A tryptophan on one of the strands of immunity protein Imm1 marked the site for this minibinder, sharing the surface with methionines, leucines and a number of acidic residues. All the structures and binding outcomes described here came from a computational model, and none was measured.

The target sequence was: MLVIESWVINDDSPVPVSSEVVLEALRARIDRGQRETWLASSSGRVLAFVTNTERAMVMLLEEEGDPGEHAVDPEAEGSSDGFVLSNEQDDEYPDEDTVPIGEAFRLVEHIVGTGSWPTNARWVGDR

The starting binder, 86 residues long, was: HLTPKERRANLPLEHAARMALRGLAYYLENIPGDLEAQDRLLEAGASYVRRMSPEVRERFLRKMRREDPEVYARLVARIAEQEAAQ

The predicted pose of the binder on its target:
């Protein structure tokens, strides 16, 4: 029996995105100034992607409203701003709680395709 | 002011509340006869708002009052009902 978890981008399209097209969707959203993207899965999981175009905070939740887990870059020092949310709030994150944008894209692609963090990913729980 | 950790903790609650309340607005406009769906969405939205930190909740409610006064009024009434039931 094949079990398929599908993902949609909230406030965008009700059509599920595949791992092959999710990056183009994220890039298109970023290009039009939408730096905060939420994805919901058919199993009730949630993926948050918040970017300042150079780095992103990537969060995986087991259900809406949960604290979840987020990707980390343990060797990064400093802080960056420009994480502008849909409510226009400009967030600042320690760089260690974000990853470079290319890595963030790979994480999202992998999670959409497989349902899990890549085995080489670094992440921490937010509980 | 909120630390980055506190900000991350509130972000999922803000999103969940926004999704529930946008759903409520949709049903009120397009499917007004489905009172059960409206009630579930309003109950969920109110519950998420109550879990926000006070600063985030105040900001969220201020924006809701500005953007959708009808949903705001229902939301505030439901929050009060939930608090009274504790």
């Amino acid at each position: 029996m094949l079990v398929i978890e599908s993902w949609v981008i909230n406030d965008d399209s009700p059509v599920p995105v595949s791992s092959e097209v999710v990056l183009e969707a994220l890039r298109a959203r970023i290009d039009r100034g939408q730096r905060e993207t939420w994805l919901a899965s058919s199993s009730g999981r949630v993926l948050a992607f918040v970017t300042n175009t150079e780095r992103a905070m990537v969060m995986l939740l087991e259900e809406e409203g949960d604290p979840g887990e987020h990707a980390v870059d343990p060797e990064a020092e400093g802080s960056s701003d420009g994480f502008v949310l849909s409510n226009e709030q400009d967030d600042e994150y320690p760089d260690e709680d974000t990853v470079p944008i290319g890595e963030a894209f790979r994480l999202v692609e992998h999670i959409v395709g497989t349902g899990s963090w890549p085995t080489n990913a670094r992440w921490v729980g937010d509980r | 002011h909120l630390t980055p950790k506190e900000r991350r903790a509130n972000l999922p609650l803000e999103h969940a509340a926004r999704m529930a309340l946008r759903g409520l607005a949709y049903y009120l406009e397009n499917i007004p006869g489905d009172l059960e769906a409206q009630d579930r969405l309003l109950e969920a939205g109110a519950s998420y708002v109550r879990r926000m930190s006070p600063e985030v909740r105040e900001r969220f409610l201020r924006k809701m009052r500005r953007e959708d006064p009808e949903v705001y009024a229902r939301l505030v009434a439901r929050i009060a009902e939930q608090e009274a039931a504790q």

The binder's first helix made most of the contacts, laying L11 and H15 against that tryptophan, W38 of the target, while the second and third helices touched more sparingly. Each variant carried one substitution in the template, meaning the best design up to that point.

## A16H

The predicted affinity with A16H trailed that of the template. In helix 1, the binder's alanine had rested against target E64, and histidine kept that contact. However, binder P12, L13 and R51 all lost their hold on target G65, despite new hydrogen bonds from binder E14 to target N87 and binder Y48 to target E64. The larger ring probably nudged the helix away from the loop.

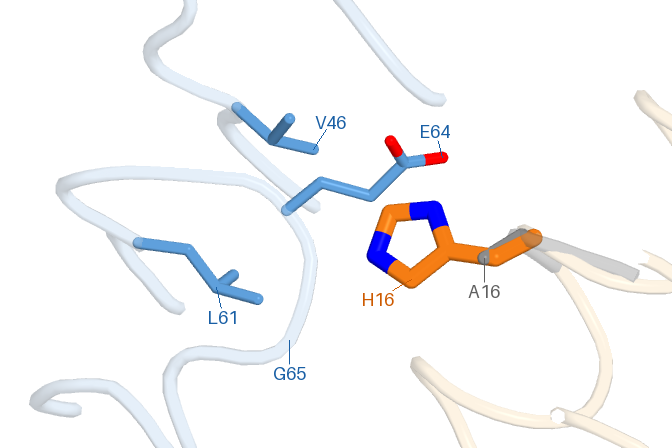
A16H beside target E64 and G65, with the old side chain in gray, the new one in orange and target residues in blue. Throughout, dashed lines are the polar contacts of just the one model drawn; the discussion ignores those that don't recur across predictions.

## R59S

R59S and the template were about equivalent in predicted binding. The arginine, in helix 3, had hydrogen-bonded to target Q89, whereas the short serine found no lasting partner. That bond apparently contributed little, and the template kept its arginine.

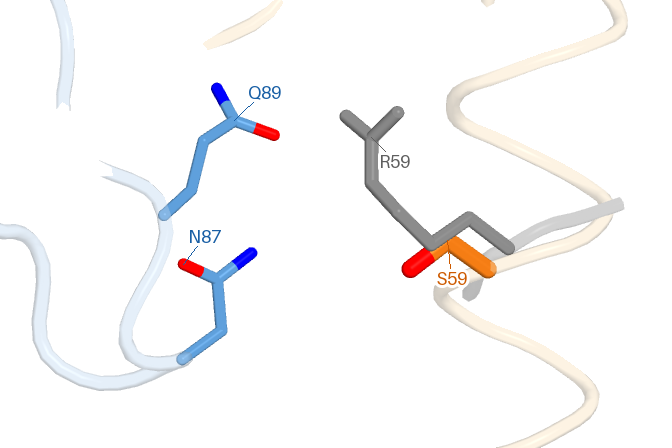
R59S with target N87 and Q89.

## R22N

For this binder, R22N was predicted to be roughly neutral. Asparagine gave up the salt bridge from helix 1 to target D11, and binder R8 also slipped off target M57 and M59. Salt bridges often barely repay the cost of shedding water, which may explain why this one was dispensable.

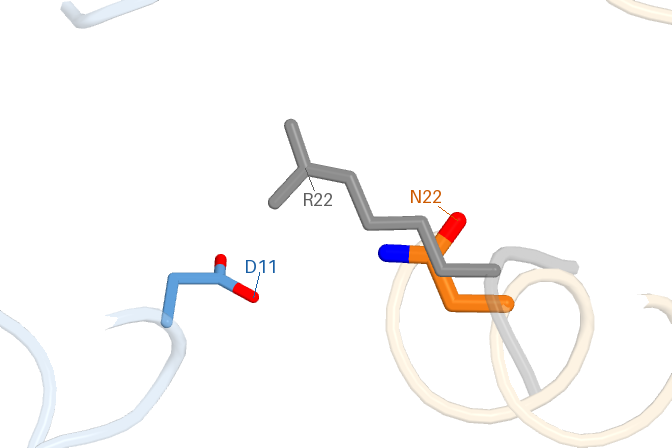
R22N with target D11.

## L11E

Introduced into helix 1, L11E was a large setback for predicted binding. Leucine had nestled against target W38 and L85; with glutamate, the binder could no longer be placed reliably. The likely cause was the penalty for pressing a carboxylate against nonpolar side chains.

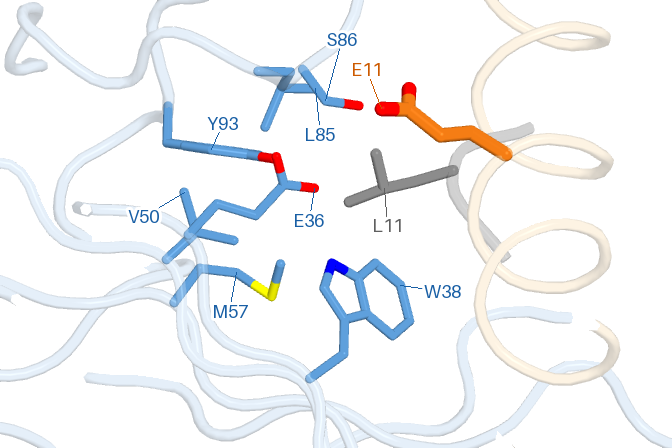
L11E among target residues including W38, L85 and Y93.

## A16D

The modelled affinity with A16D fell far below the template's, and no convincing complex emerged. Alanine had sat directly against target E64, so aspartate presumably brought both extra bulk and a repelling charge into a close approach.

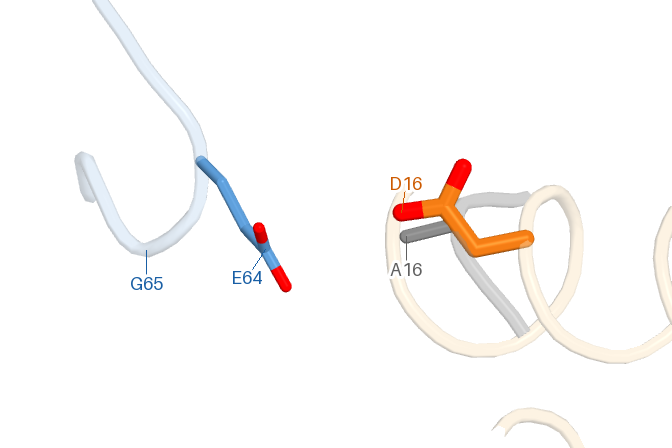
A16D with target E64 and G65.

## R51F

Against the template, R51F came out about even in the prediction. The helix 2 arginine had hydrogen-bonded to the backbone of target G65. Phenylalanine made no persistent contact, and binder L13 also left G65, suggesting that neither interaction mattered much.

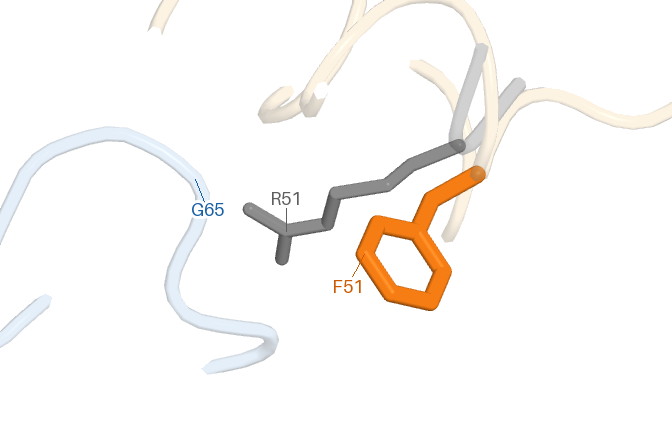
R51F with target G65.

## R8H

R8H was computed to be essentially binding-neutral. In helix 1, arginine had lain against target M57, M59 and H70 while forming salt bridges to D97 and D126. Histidine lost those bridges but still touched all these residues, and added target Y93. Nearby, binder R7 traded its bridge to target D91 for contact with Y93, and binder R51 paired with target D66. The new contacts may have offset the lost charge pairs, but the substitution was not carried forward.

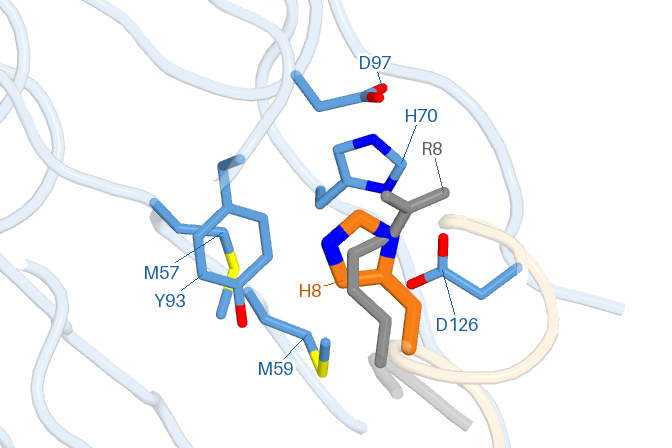
R8H among target M57, M59, H70, Y93, D97 and D126.

## H15D

Placed in this binder, H15D was a severe setback for expected binding. The helix 1 histidine had leaned on target W38 and hydrogen-bonded to target N10, and the variant had no dependable bound arrangement. Aspartate offered no ring to the tryptophan, and its charge was probably unwelcome near target E36 and E64.

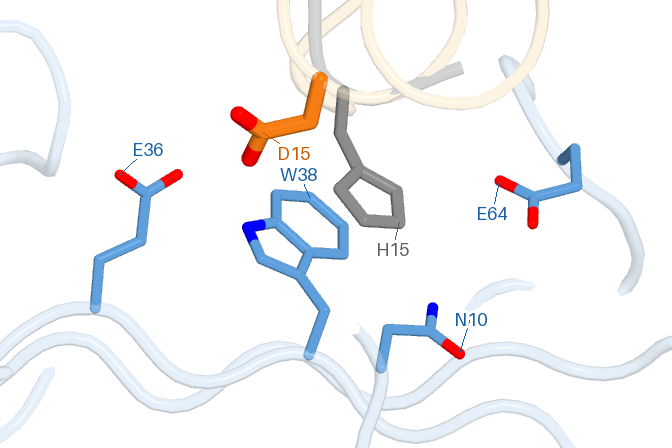
H15D laid onto the template's pose, with target N10, E36, W38 and E64.

## L11Q

The affinity predicted for L11Q was lower than the template's. Glutamine stayed on target W38 and hydrogen-bonded to target Y93, but let go of target L85. Binder R7 lost its bridge to target D91, and binder R8 its contact with target M57. New salt bridges, from binder R51 and R66 to target D66 and E88 respectively, did not make up the difference. Together with L11E, this suggested a nonpolar patch where polarity was costly and negative charge costlier still.

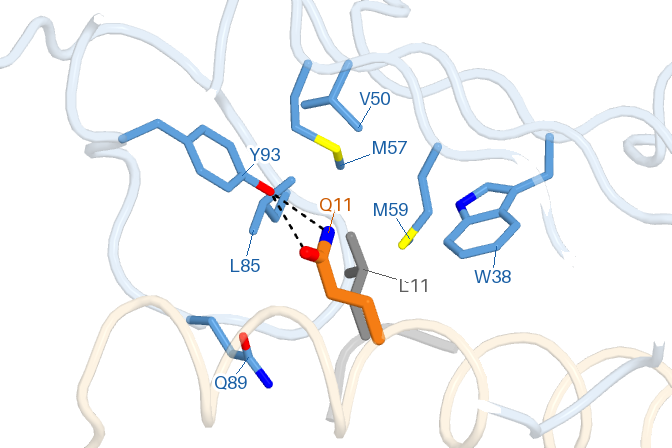
L11Q among target residues including W38, M57, L85 and Y93.

## P4Y

Compared with the template, P4Y gave much the same predicted binding. Near the start of helix 1, tyrosine kept proline's contact with target P94 and reached target D97 too. Meanwhile binder R8 came off target M57 and binder L11 off target L85, so gains and losses may have cancelled.

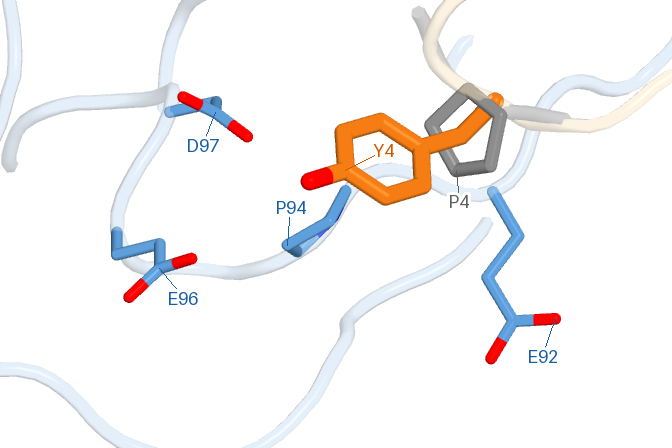
P4Y with target E92, P94, E96 and D97.

## R8E

For this binder, R8E greatly hindered modelled binding, leaving no trustworthy complex. Glutamate put a negative charge where arginine had paired with target D97 and D126. Since histidine had managed without those salt bridges, repulsion seemed a better explanation than their loss alone.

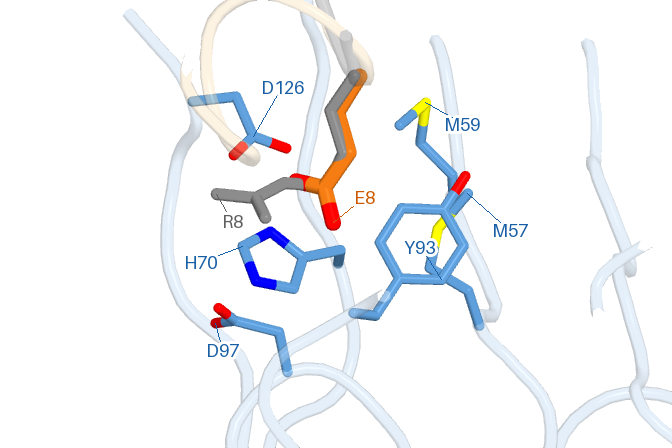
R8E laid onto the template's pose, with target residues including H70, D97 and D126.

## H15W

Introducing H15W set predicted binding back sharply, and the binder's position became uncertain. Tryptophan was aromatic like histidine, but probably too large for the space by target N10 and W38, or unable to reproduce the hydrogen bond. With H15D, it pointed to a need for a compact, polar ring.

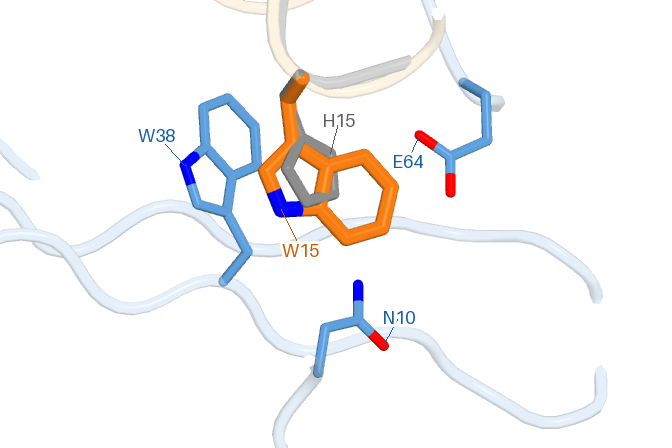
H15W superimposed on the template's pose, with target N10, W38 and E64.

## A16R

The computed affinity with A16R lagged far behind the template's. Arginine might have been expected to pair with target E64, which alanine had only touched, yet no credible complex formed. Histidine, aspartate and arginine had now all done worse, making size a likelier common cause than charge.

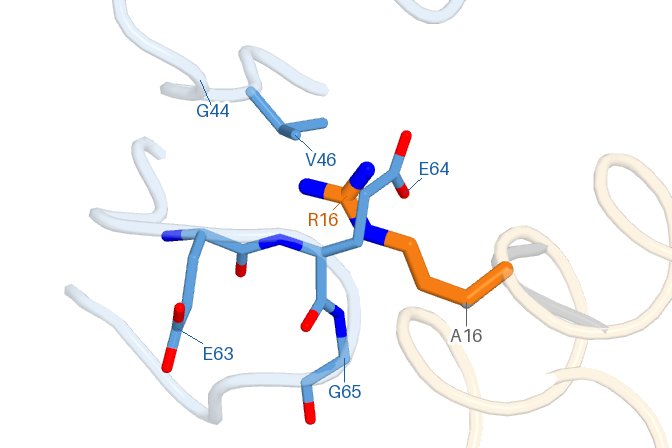
A16R laid onto the template's pose, with target residues including V46, E63, E64 and G65.

## R8Y

Relative to the template, R8Y was predicted to bind far more weakly, with no well-defined placement. Arginine's flexible chain and histidine's small ring had both fitted against target M57, M59 and H70. Tyrosine's longer, rigid side chain perhaps could not, though there were no reliable contacts to confirm this.

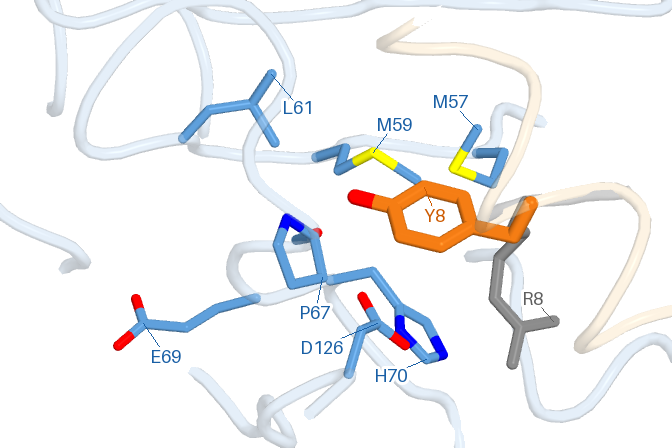
R8Y superimposed on the template's pose, with target residues including M57, M59, H70 and D126.

## P12N

For this binder, P12N helped predicted binding, and the variant became the template. Proline had touched target M59, L61 and G65. Asparagine held on to M59 and L61 and added a hydrogen bond to the backbone of target D66. Along helix 1, binder K5 now rested on target D126 and bonded to its backbone, and binder R7 met target Y93, while binder L13 left G65. The amide probably suited the loop's available backbone groups, and removing a proline may also have eased the helix.

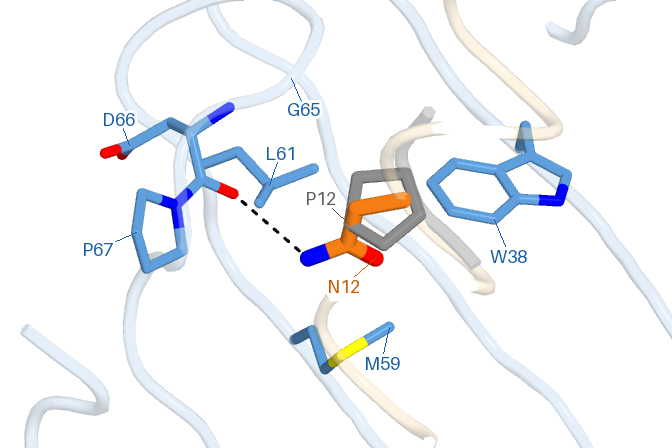
P12N among target W38, M59, L61, G65, D66 and P67.

## Y48F

Added to the P12N template, Y48F improved predicted binding and was carried forward. In helix 2, phenylalanine lay against target E64 just as tyrosine had, so the contacts did not explain the gain. One possibility was that the hydroxyl had been partly buried without a good partner.

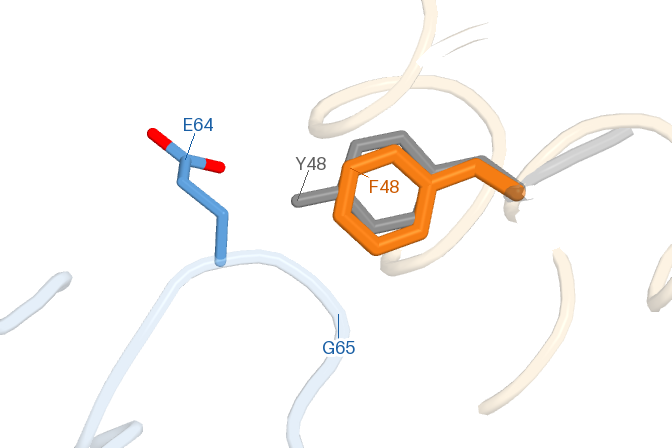
Y48F with target E64 and G65.

## M19R

The expected affinity with M19R roughly equalled that of the template, which stayed unchanged. In that template, the helix 1 methionine touched target N10 and E64. Arginine made a hydrogen bond to the former and a salt bridge to the latter, but the cost of desolvating and ordering it may have consumed the benefit.

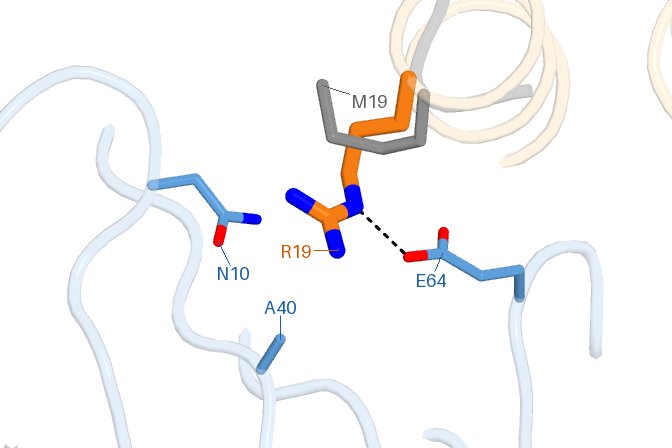
M19R with target N10, A40 and E64.

## K63E

Against the template, K63E was predicted to bind more strongly, and it was kept. The helix 3 lysine had only grazed target N87, whereas glutamate hydrogen-bonded to it. A carboxylate is a good acceptor for an amide, and this pairing plausibly outweighed the loss of contact between binder L11 and target L85.

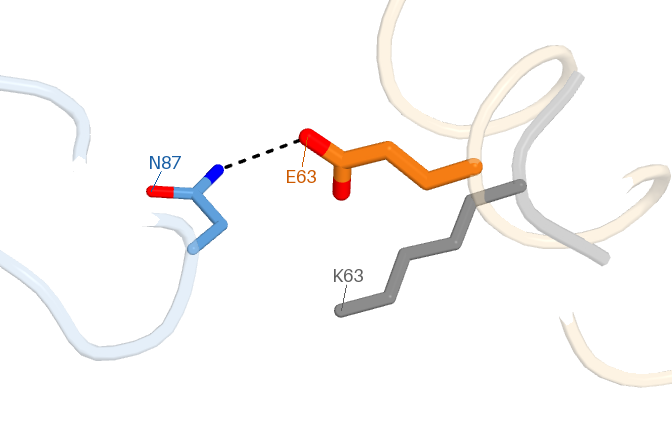
K63E with target N87.

## The resulting design

The best design combined P12N, Y48F and K63E. Its interface was modelled with confidence, and its predicted binding was far better than that of the starting binder.

Its sequence was: HLTPKERRANLNLEHAARMALRGLAYYLENIPGDLEAQDRLLEAGASFVRRMSPEVRERFLREMRREDPEVYARLVARIAEQEAAQ

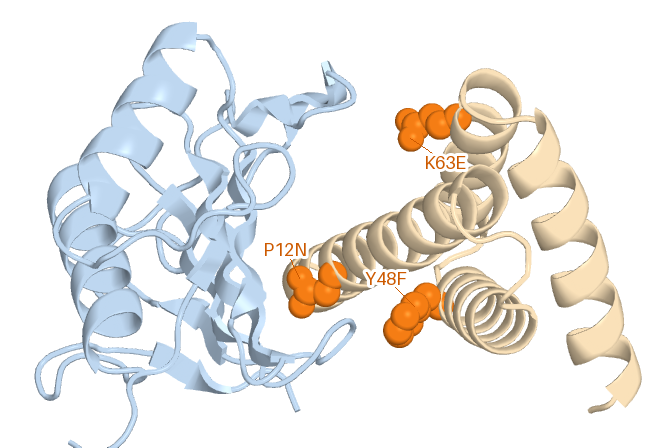
The whole final complex, with the target in pale blue, the binder in pale orange and the side chains changed by P12N, Y48F and K63E as orange spheres.

## What Imm1 wanted from a binder

The predictions favored an interface carried by one face of helix 1, at binder positions 8, 11, 12, 15 and 16. Position 8 suited arginine, lying across target M57, M59 and H70 to reach D97 and D126, though histidine served about as well. Position 11 did best with nonpolar leucine against target W38. Position 12 preferred asparagine to proline, and in the final complex it bonded to the backbone of target D66 and P67. Position 15 favored histidine, which ended up against target W38 and hydrogen-bonded to target E64, and position 16 favored small alanine.

Beyond that helix, the predictions preferred phenylalanine at binder position 48, against target E64, and glutamate at position 63, as a partner for target N87. Binder positions 4, 19, 22, 51 and 59 each tolerated the one substitution tried. The changes to avoid were acidic side chains at 8, 11, 15 or 16, a polar one at 11, large aromatics at 8 or 15, and added bulk at 16, even when its charge complemented the target's.